The target is the putative HNH nuclease YajD.

Target sequence: MKKELLKAIIEGNVRKFYKSIEWIKKRAEILLRDNNECQKCKKKGLFSLAECVHHIKHLKSHPELALTDSNLISLCNACHNEEHPEKLKKIEPKKKFSNEERWE

Starting nanobody, numbered sequentially along the chain: QVQLQESGGGLVQAGGSLRLSCAASGYILSIDNRAWYRQAPGKEREFVAAIFASGYTVYADSVKGRFTISRDNAKNTVYLQMNSLKPEDTAVYYCAALISTGLGTRFYWGQGTQVTVSS

Folding the sequences together gives this model.
């Protein structure tokens, strides 16, 4: 990772990282690895399309793992919000029927 | 509510060593990234070194190999060991931190400590 990105992350500015070509390429790679499915829903026997790629260990505290495959997981927004309860606001469920149609 | 206190500054001859300390007080929930910046008279404040909560470190090229940043989590204190000091290292050194509390994540500054390196 470029030193200027690390300096920004130390101060809490992660925007340059998420706009970087390194992240855009890695995100696409992880979505392909995860077959565009939320991995937490898949573990529960449910189906939801992935809507983000989440850092298991926080980017701000573990920048050395920012592009490490084992630290990255595809999630739907609902499962992503469960990983970040400090960011929760009023959120209504939106994916009521996605898993009833999968033959997995 | 989080306060940073630097110590360990002073006057030292070129080639000498100093160790700066940055103690944090207040509640730390999760993130605790510490950094040192310095500002010489008439110059802009510049980055010196940082240590992330994970222990990962970053150094400015001008200090790499001479300065070492470390942390003691039991004391909530970060150290900057400065060896092979040069007159151009003369500056006010500021501790700064990105810290998460129960009230959110903020970037905090200390008051600074003077380091003077005589030739």
């Amino acid at each position: 990772m470029k030193k200027e990105l690390l300096k920004a992350i130390i101060e809490g500015n992660v925007r340059k990282f998420y706009k970087s070509i390194e992240w855009i390429k890695k995100r696409a790679e992880i979505l392909l690895r995860d077959n565009n499915e939320c991995q937490k829903c898949k573990k529960k026997g449910l189906f939801s399309l992935a809507e983000c790629v989440h850092h298991i260990k926080h980017l701000k505290s573990h920048p050395e793992l920012a592009l490490t495959d084992s630290n990255l997981i595809s999630l739907c927004n609902a499962c992503h919000n469960e990983e970040h309860p400090e960011k929760l606001k009023k959120i209504e469920p939106k994916k009521k029927f996605s898993n009833e149609e999968r033959w997995e | 509510q989080v306060q940073l206190q630097e110590s360990g500054g002073g006057l030292v001859q070129a080639g000498g060593s100093l160790r700066l300390s940055c103690a944090a007080s207040g509640y730390i929930l999760s993130i605790d990234n510490r950094a040192w910046y310095r500002q010489a008279p008439g110059k802009e404040r510049e980055f010196v070194a940082a240590i992330f909560a994970s222990g990962y470190t970053v150094y400015a090229d001008s200090v790499k190999g001479r300065f070492t940043i470390s942390r003691d989590n039991a004391k909530n204190t970060v150290y900057l060991q400065m060896n092979s000091l040069k007159p151009e290292d003369t500056a006010v050194y500021y501790c700064a931190a990105l810290i998460s509390t129960g009230l959110g994540t903020r970037f905090y500054w200390g008051q600074g400590t003077q380091v003077t390196v005589s030739s």

All structures and binding effects here are predictions from computer-generated complexes, not measurements.

The first trial makes I31T in CDR1 of the starting nanobody, which serves as the template, meaning the best design so far. The modelled interaction gets much weaker. Binder I31 rests against target K60, whereas the threonine variant cannot be placed reliably. A smaller, polar side chain may be a poorer partner for lysine's hydrocarbon stem.

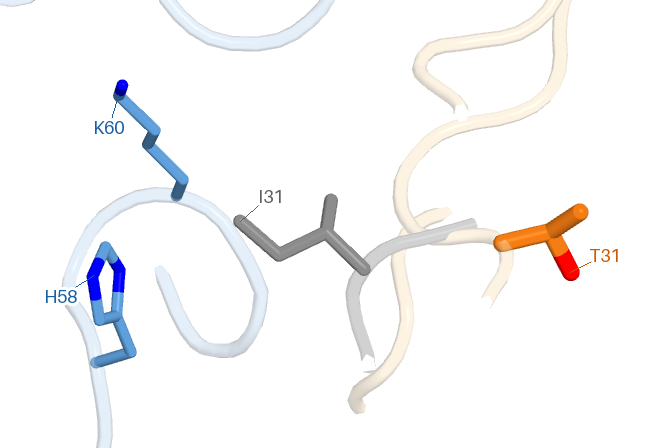
I31T overlaid on the template's pose, with the old side chain gray, the new one orange, and target H58 and K60 blue. In every panel, a dashed line is a polar contact in that particular model; the discussion ignores those that don't recur across predictions.

F107N, in the binder's CDR3, is computed to be strongly unfavorable. The phenylalanine lies against target E11, and with asparagine no dependable binding arrangement emerges. The loss of a broad nonpolar surface is a plausible cause.

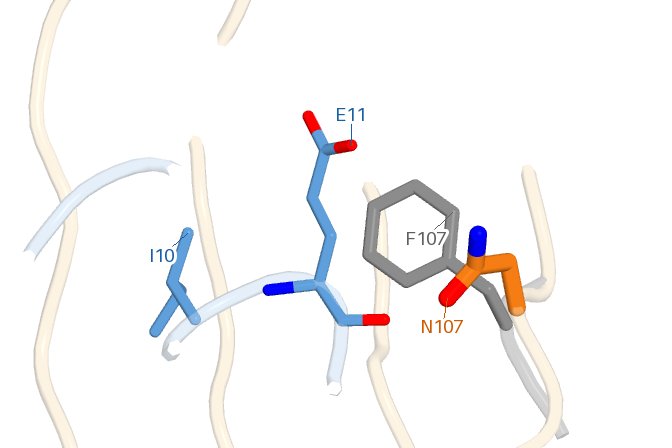
F107N on the template's pose, beside target I10 and E11.

Trial 3 tests F107Y, and the predicted effect is strongly negative. Tyrosine retains the ring that meets target E11, yet the variant's placement is uncertain. Since only a hydroxyl is added, the site seems sensitive to extra length or polarity.

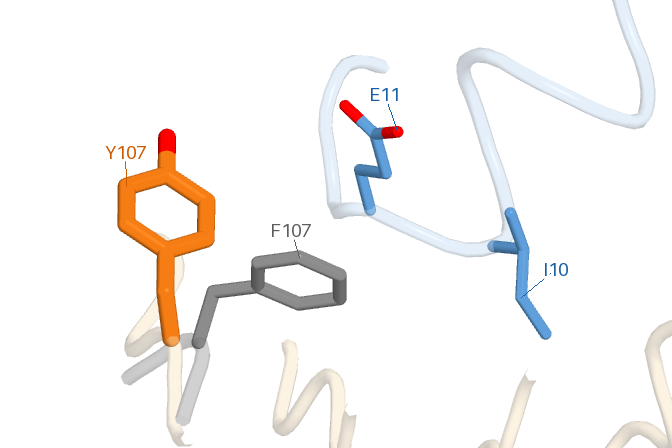
F107Y on the template's pose, near target I10 and E11.

With R34M in CDR1, the modelled interaction gets stronger, and this variant becomes the template. The arginine only grazes target I10, and methionine has no consistent target contact, so the benefit is probably indirect. Binder D32 replaces I31 against target K60, and binder N33 switches its hydrogen bond from the backbone of target K60 to that of I10. In CDR2, Y56 gains target P63 while F52 loses target I9.

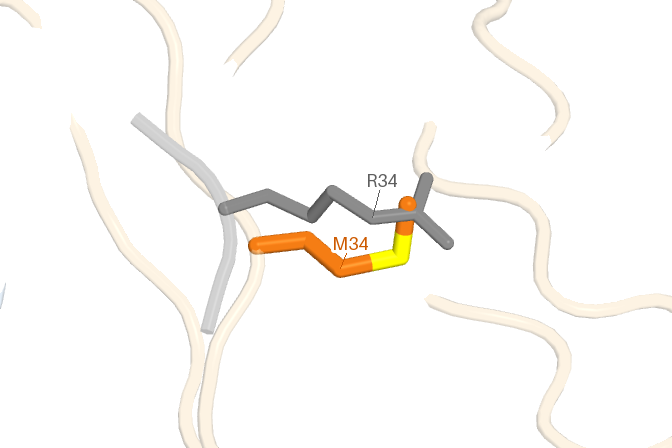
R34M, with no target residue close enough to draw.

The CDR1 mutation D32E leaves predicted binding about the same and is not kept. Both acidic side chains lean on the positively charged target K60, so the extra length appears tolerated. Framework Y37 also settles against target E11, without evident benefit.

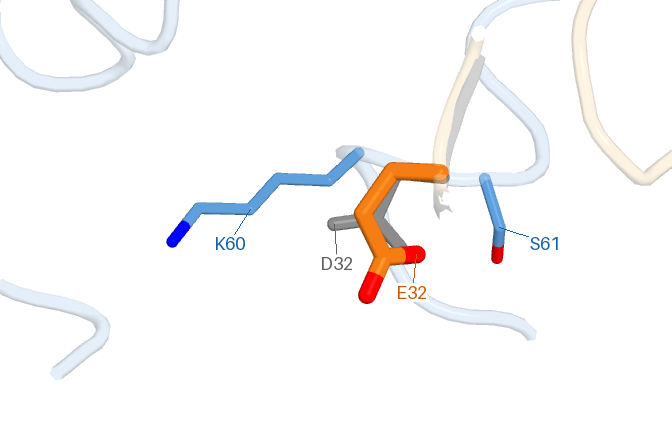
D32E beside target K60 and S61.

F52W, in CDR2, is computed to be roughly neutral, so the template stands. The phenylalanine touches target L6, I10, S61 and P63. Tryptophan gives up L6 but adds a hydrogen bond to the target K60 backbone. Meanwhile, binder D32 leaves K60, and binder S54 loses its hydrogen bonds to target S61. These losses may cancel the new bond, which is why a mutation's neighbors deserve inspection too.

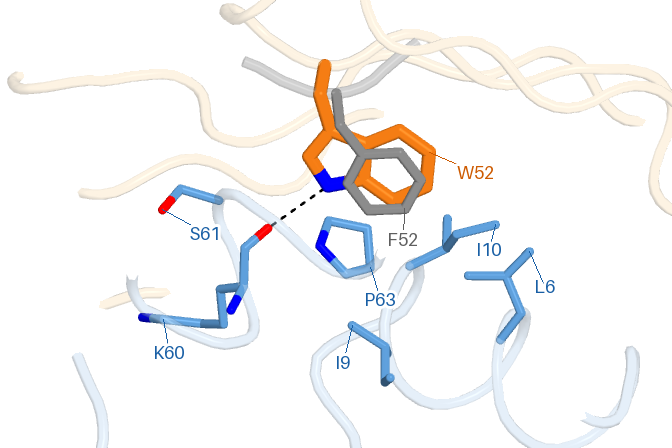
F52W among target L6, I9, I10, K60, S61 and P63.

Trial 7 introduces D32Y, with a large negative predicted effect. The binder's aspartate sits against target K60, but the tyrosine variant has no trustworthy docking geometry. Given that glutamate is tolerated, this position may prefer a negative charge, or simply lack room for a ring.

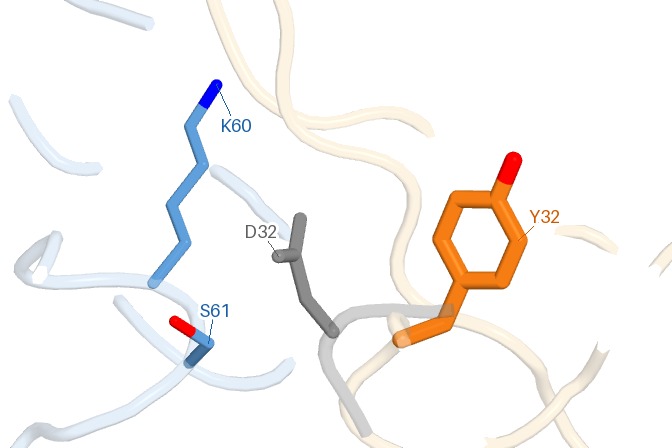
D32Y overlaid on the template's pose, with target K60 and S61.

S30Y, in CDR1, is computed to be favorable and joins R34M in the template. Serine makes no lasting contact with the target, while tyrosine reaches S61 in a target loop. The larger side chain probably helps by extending the interface while leaving the other contacts intact.

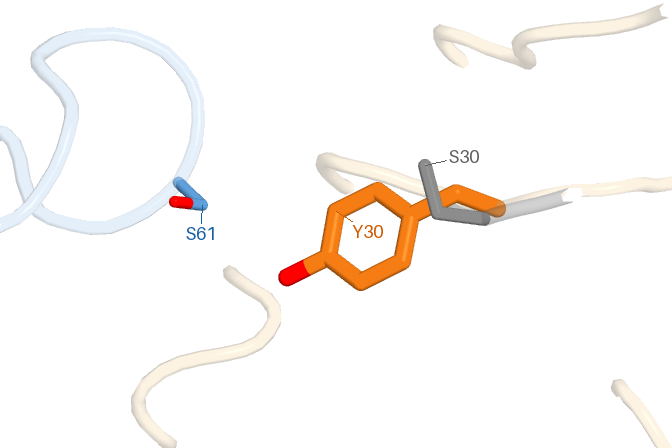
S30Y next to target S61.

Y56A in CDR2 makes the modelled interaction much weaker. The tyrosine lies against target P63 and E64, and alanine retains only E64. Aromatic rings often pair well with proline, and a methyl group probably covers too little of this surface.

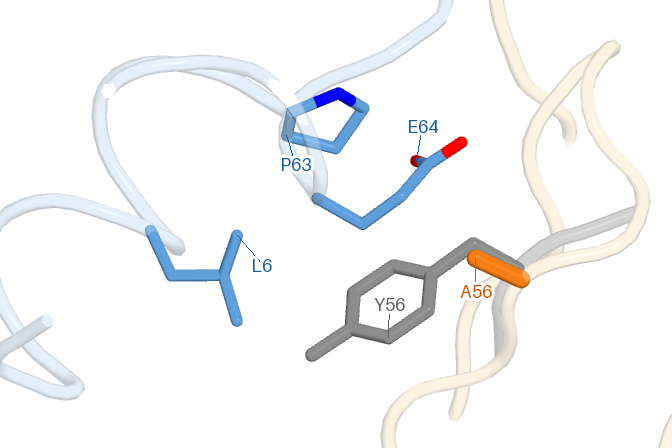
Y56A with target L6, P63 and E64.

For N33S in CDR1, the predicted effect is positive, and the mutation is carried forward. Serine preserves the hydrogen bond to the target I10 backbone, though it loses asparagine's packing against that residue. Elsewhere, binder Y56 trades target P63 for L6, binder L98 gains target E11, and binder F52 loses target S61. Making the same bond with a shorter side chain may let the nanobody sit better against the target helix.

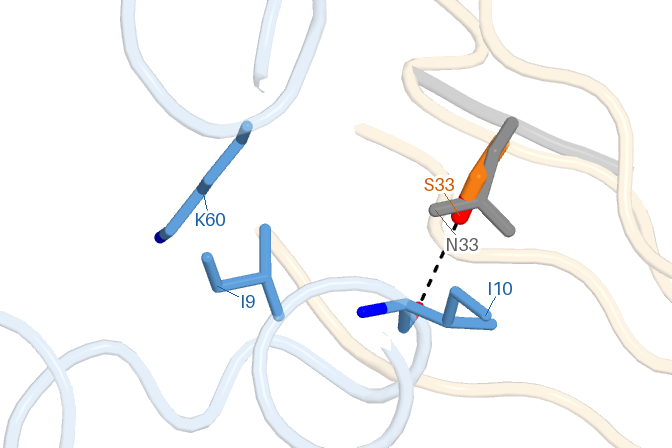
N33S near target I9, I10 and K60.

Trial 11, S54Y in CDR2, is computed to be highly unfavorable. The serine touches target H62 and forms hydrogen bonds to target E64 and the S61 backbone, including a link between the two main chains. Tyrosine still touches S61 and H62 but makes none of these bonds, which likely explains the result. Binder Y30 also loses S61, although binder Y56 regains target P63.

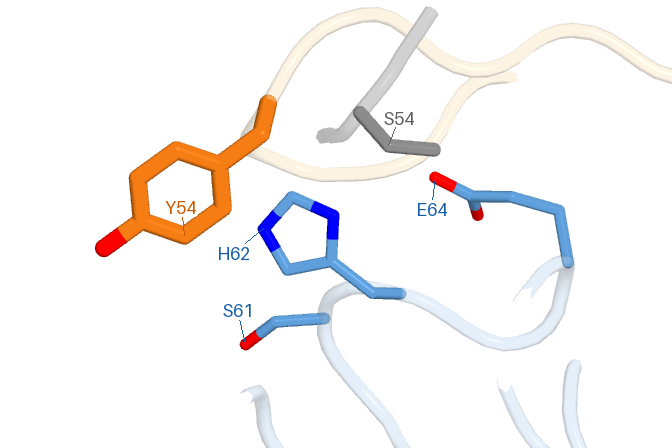
S54Y beside target S61, H62 and E64.

The modelled interaction is essentially unchanged by G102E in CDR3, and the template keeps its glycine. Neither residue engages the target consistently, so the added charge apparently has little to act on.

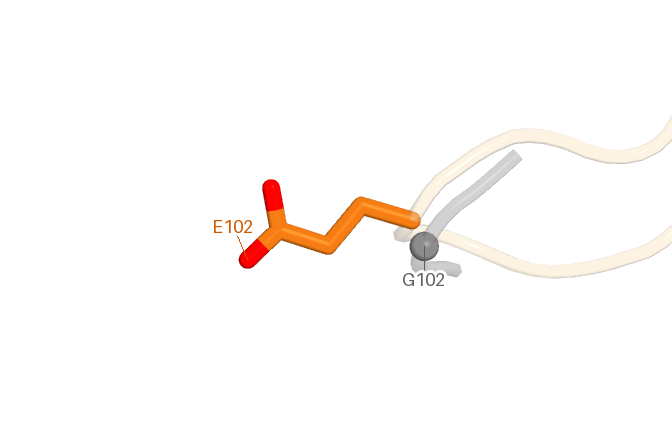
G102E, with no target residue near enough to show.

A35M, at the end of CDR1, has a strongly negative predicted effect. The alanine just brushes target I10, and the methionine variant finds no convincing binding position. Even a light contact can mark a tight space, and methionine may overfill this one.

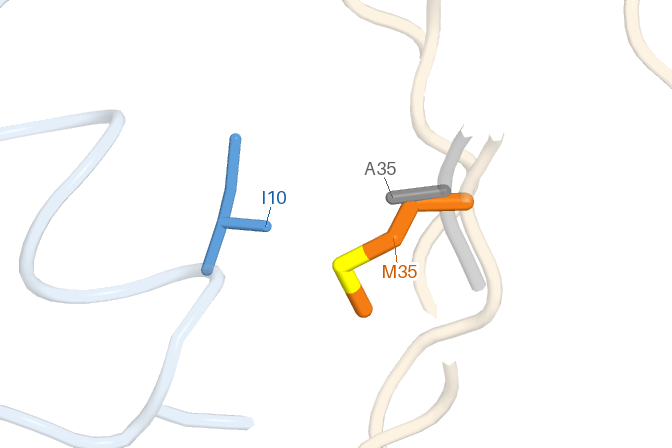
A35M next to target I10.

With F52I, the modelled interaction gets far weaker. In the current template, binder F52 bridges target I10 in the helix and P63 in the loop, but with isoleucine the complex is poorly defined. Because tryptophan is tolerated here, a broad aromatic face seems to matter more than hydrophobicity alone.

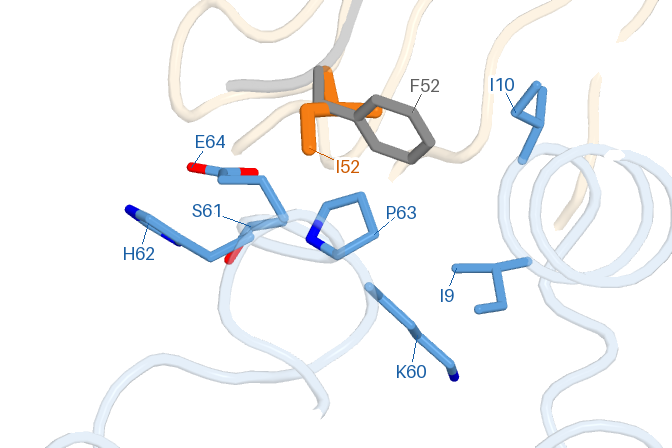
F52I on the template's pose, among target I9, I10 and K60 through E64.

Trial 15 makes Y56H, which is computed to be very unfavorable. Binder Y56 now spans target L6 and E64, and histidine keeps only E64. As with alanine, the smaller replacement loses a nonpolar partner, suggesting that tyrosine's reach is important.

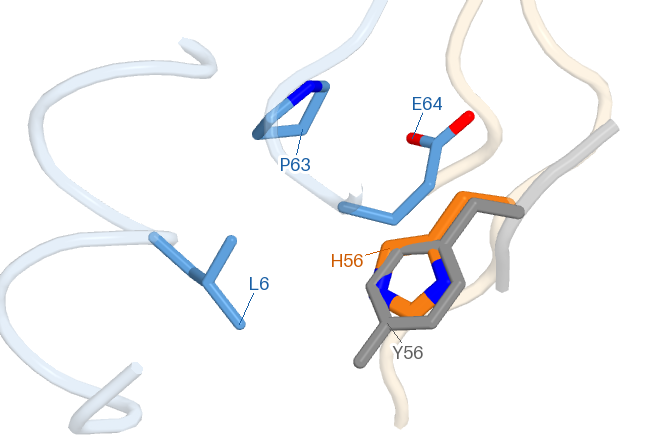
Y56H near target L6, P63 and E64.

The predicted effect of Y56P is sharply negative. Where tyrosine meets target L6 and E64, the proline variant is modelled too uncertainly to assign contacts. Proline removes the aromatic surface and constrains the backbone, and either change could disturb CDR2.

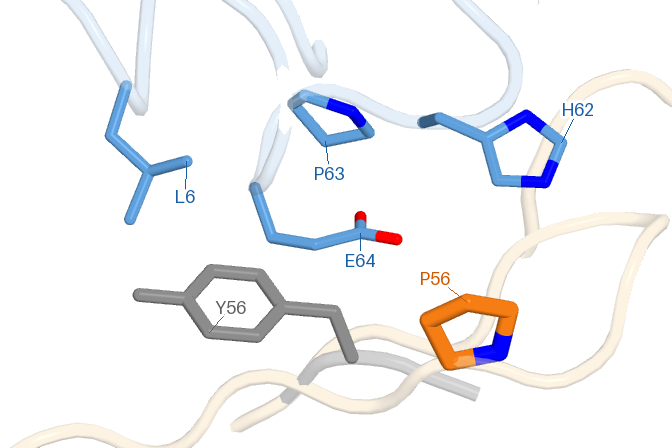
Y56P with target L6, H62, P63 and E64.

F107D in CDR3 leaves the modelled interaction much weaker. In this template the phenylalanine covers target I10 and E11, whereas aspartate hardly reaches E11. The nanobody shifts, binder S33 loses its hydrogen bond to the I10 backbone, and binder L98 parts from E11. Repulsion between the acids may contribute, but the uncharged asparagine and tyrosine also fare badly, pointing to a need for phenylalanine's particular nonpolar shape.

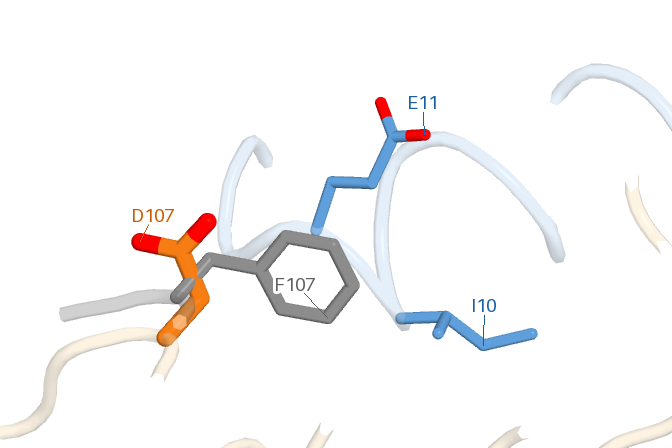
F107D beside target I10 and E11.

The best design of the series carries S30Y, N33S and R34M. Its modelled interaction is far stronger than that of the starting nanobody, and its interface is predicted with confidence.

Final sequence: QVQLQESGGGLVQAGGSLRLSCAASGYILYIDSMAWYRQAPGKEREFVAAIFASGYTVYADSVKGRFTISRDNAKNTVYLQMNSLKPEDTAVYYCAALISTGLGTRFYWGQGTQVTVSS

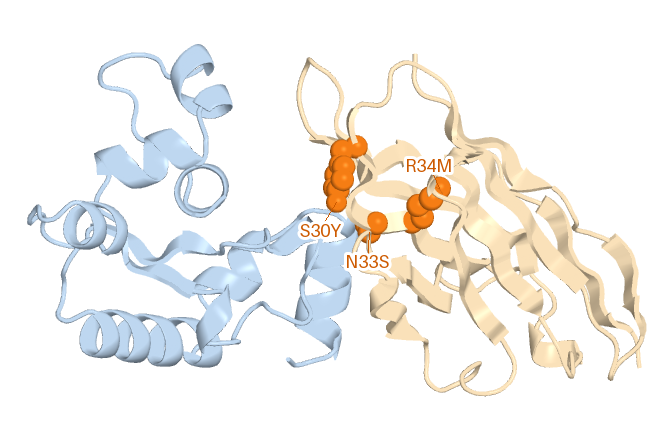
The final complex, with the target pale blue, the binder pale orange, and the side chains that differ from the start as orange spheres.

The predictions favor a binder that spans two parts of YajD, the helix from K3 to E11 and the stretch from K60 to E64. Aromatic binder residues carry much of this interface: phenylalanine or tryptophan at 52 against target I10 and P63, tyrosine at 56 against L6 and E64, and phenylalanine at 107 against I10 and E11. Small hydrogen-bonding side chains complement them, with binder S33 meeting the target I10 backbone and binder S54 meeting S61 and E64.

In CDR1, the predictions also favor tyrosine at 30 to reach target S61, an acidic residue at 32 beside target K60, and methionine over arginine at 34. Other modelled contacts remain untested by mutation, including binder Y37 and L98 with target E11, binder F47 and A50 with target I10, and binder Y59 and D61 with target K3.

The binder changes predicted to be worth avoiding are bulky replacements at 32, 35 and 54, threonine at 31, smaller side chains at 52 and 56, and polar groups at 107, even a single added hydroxyl.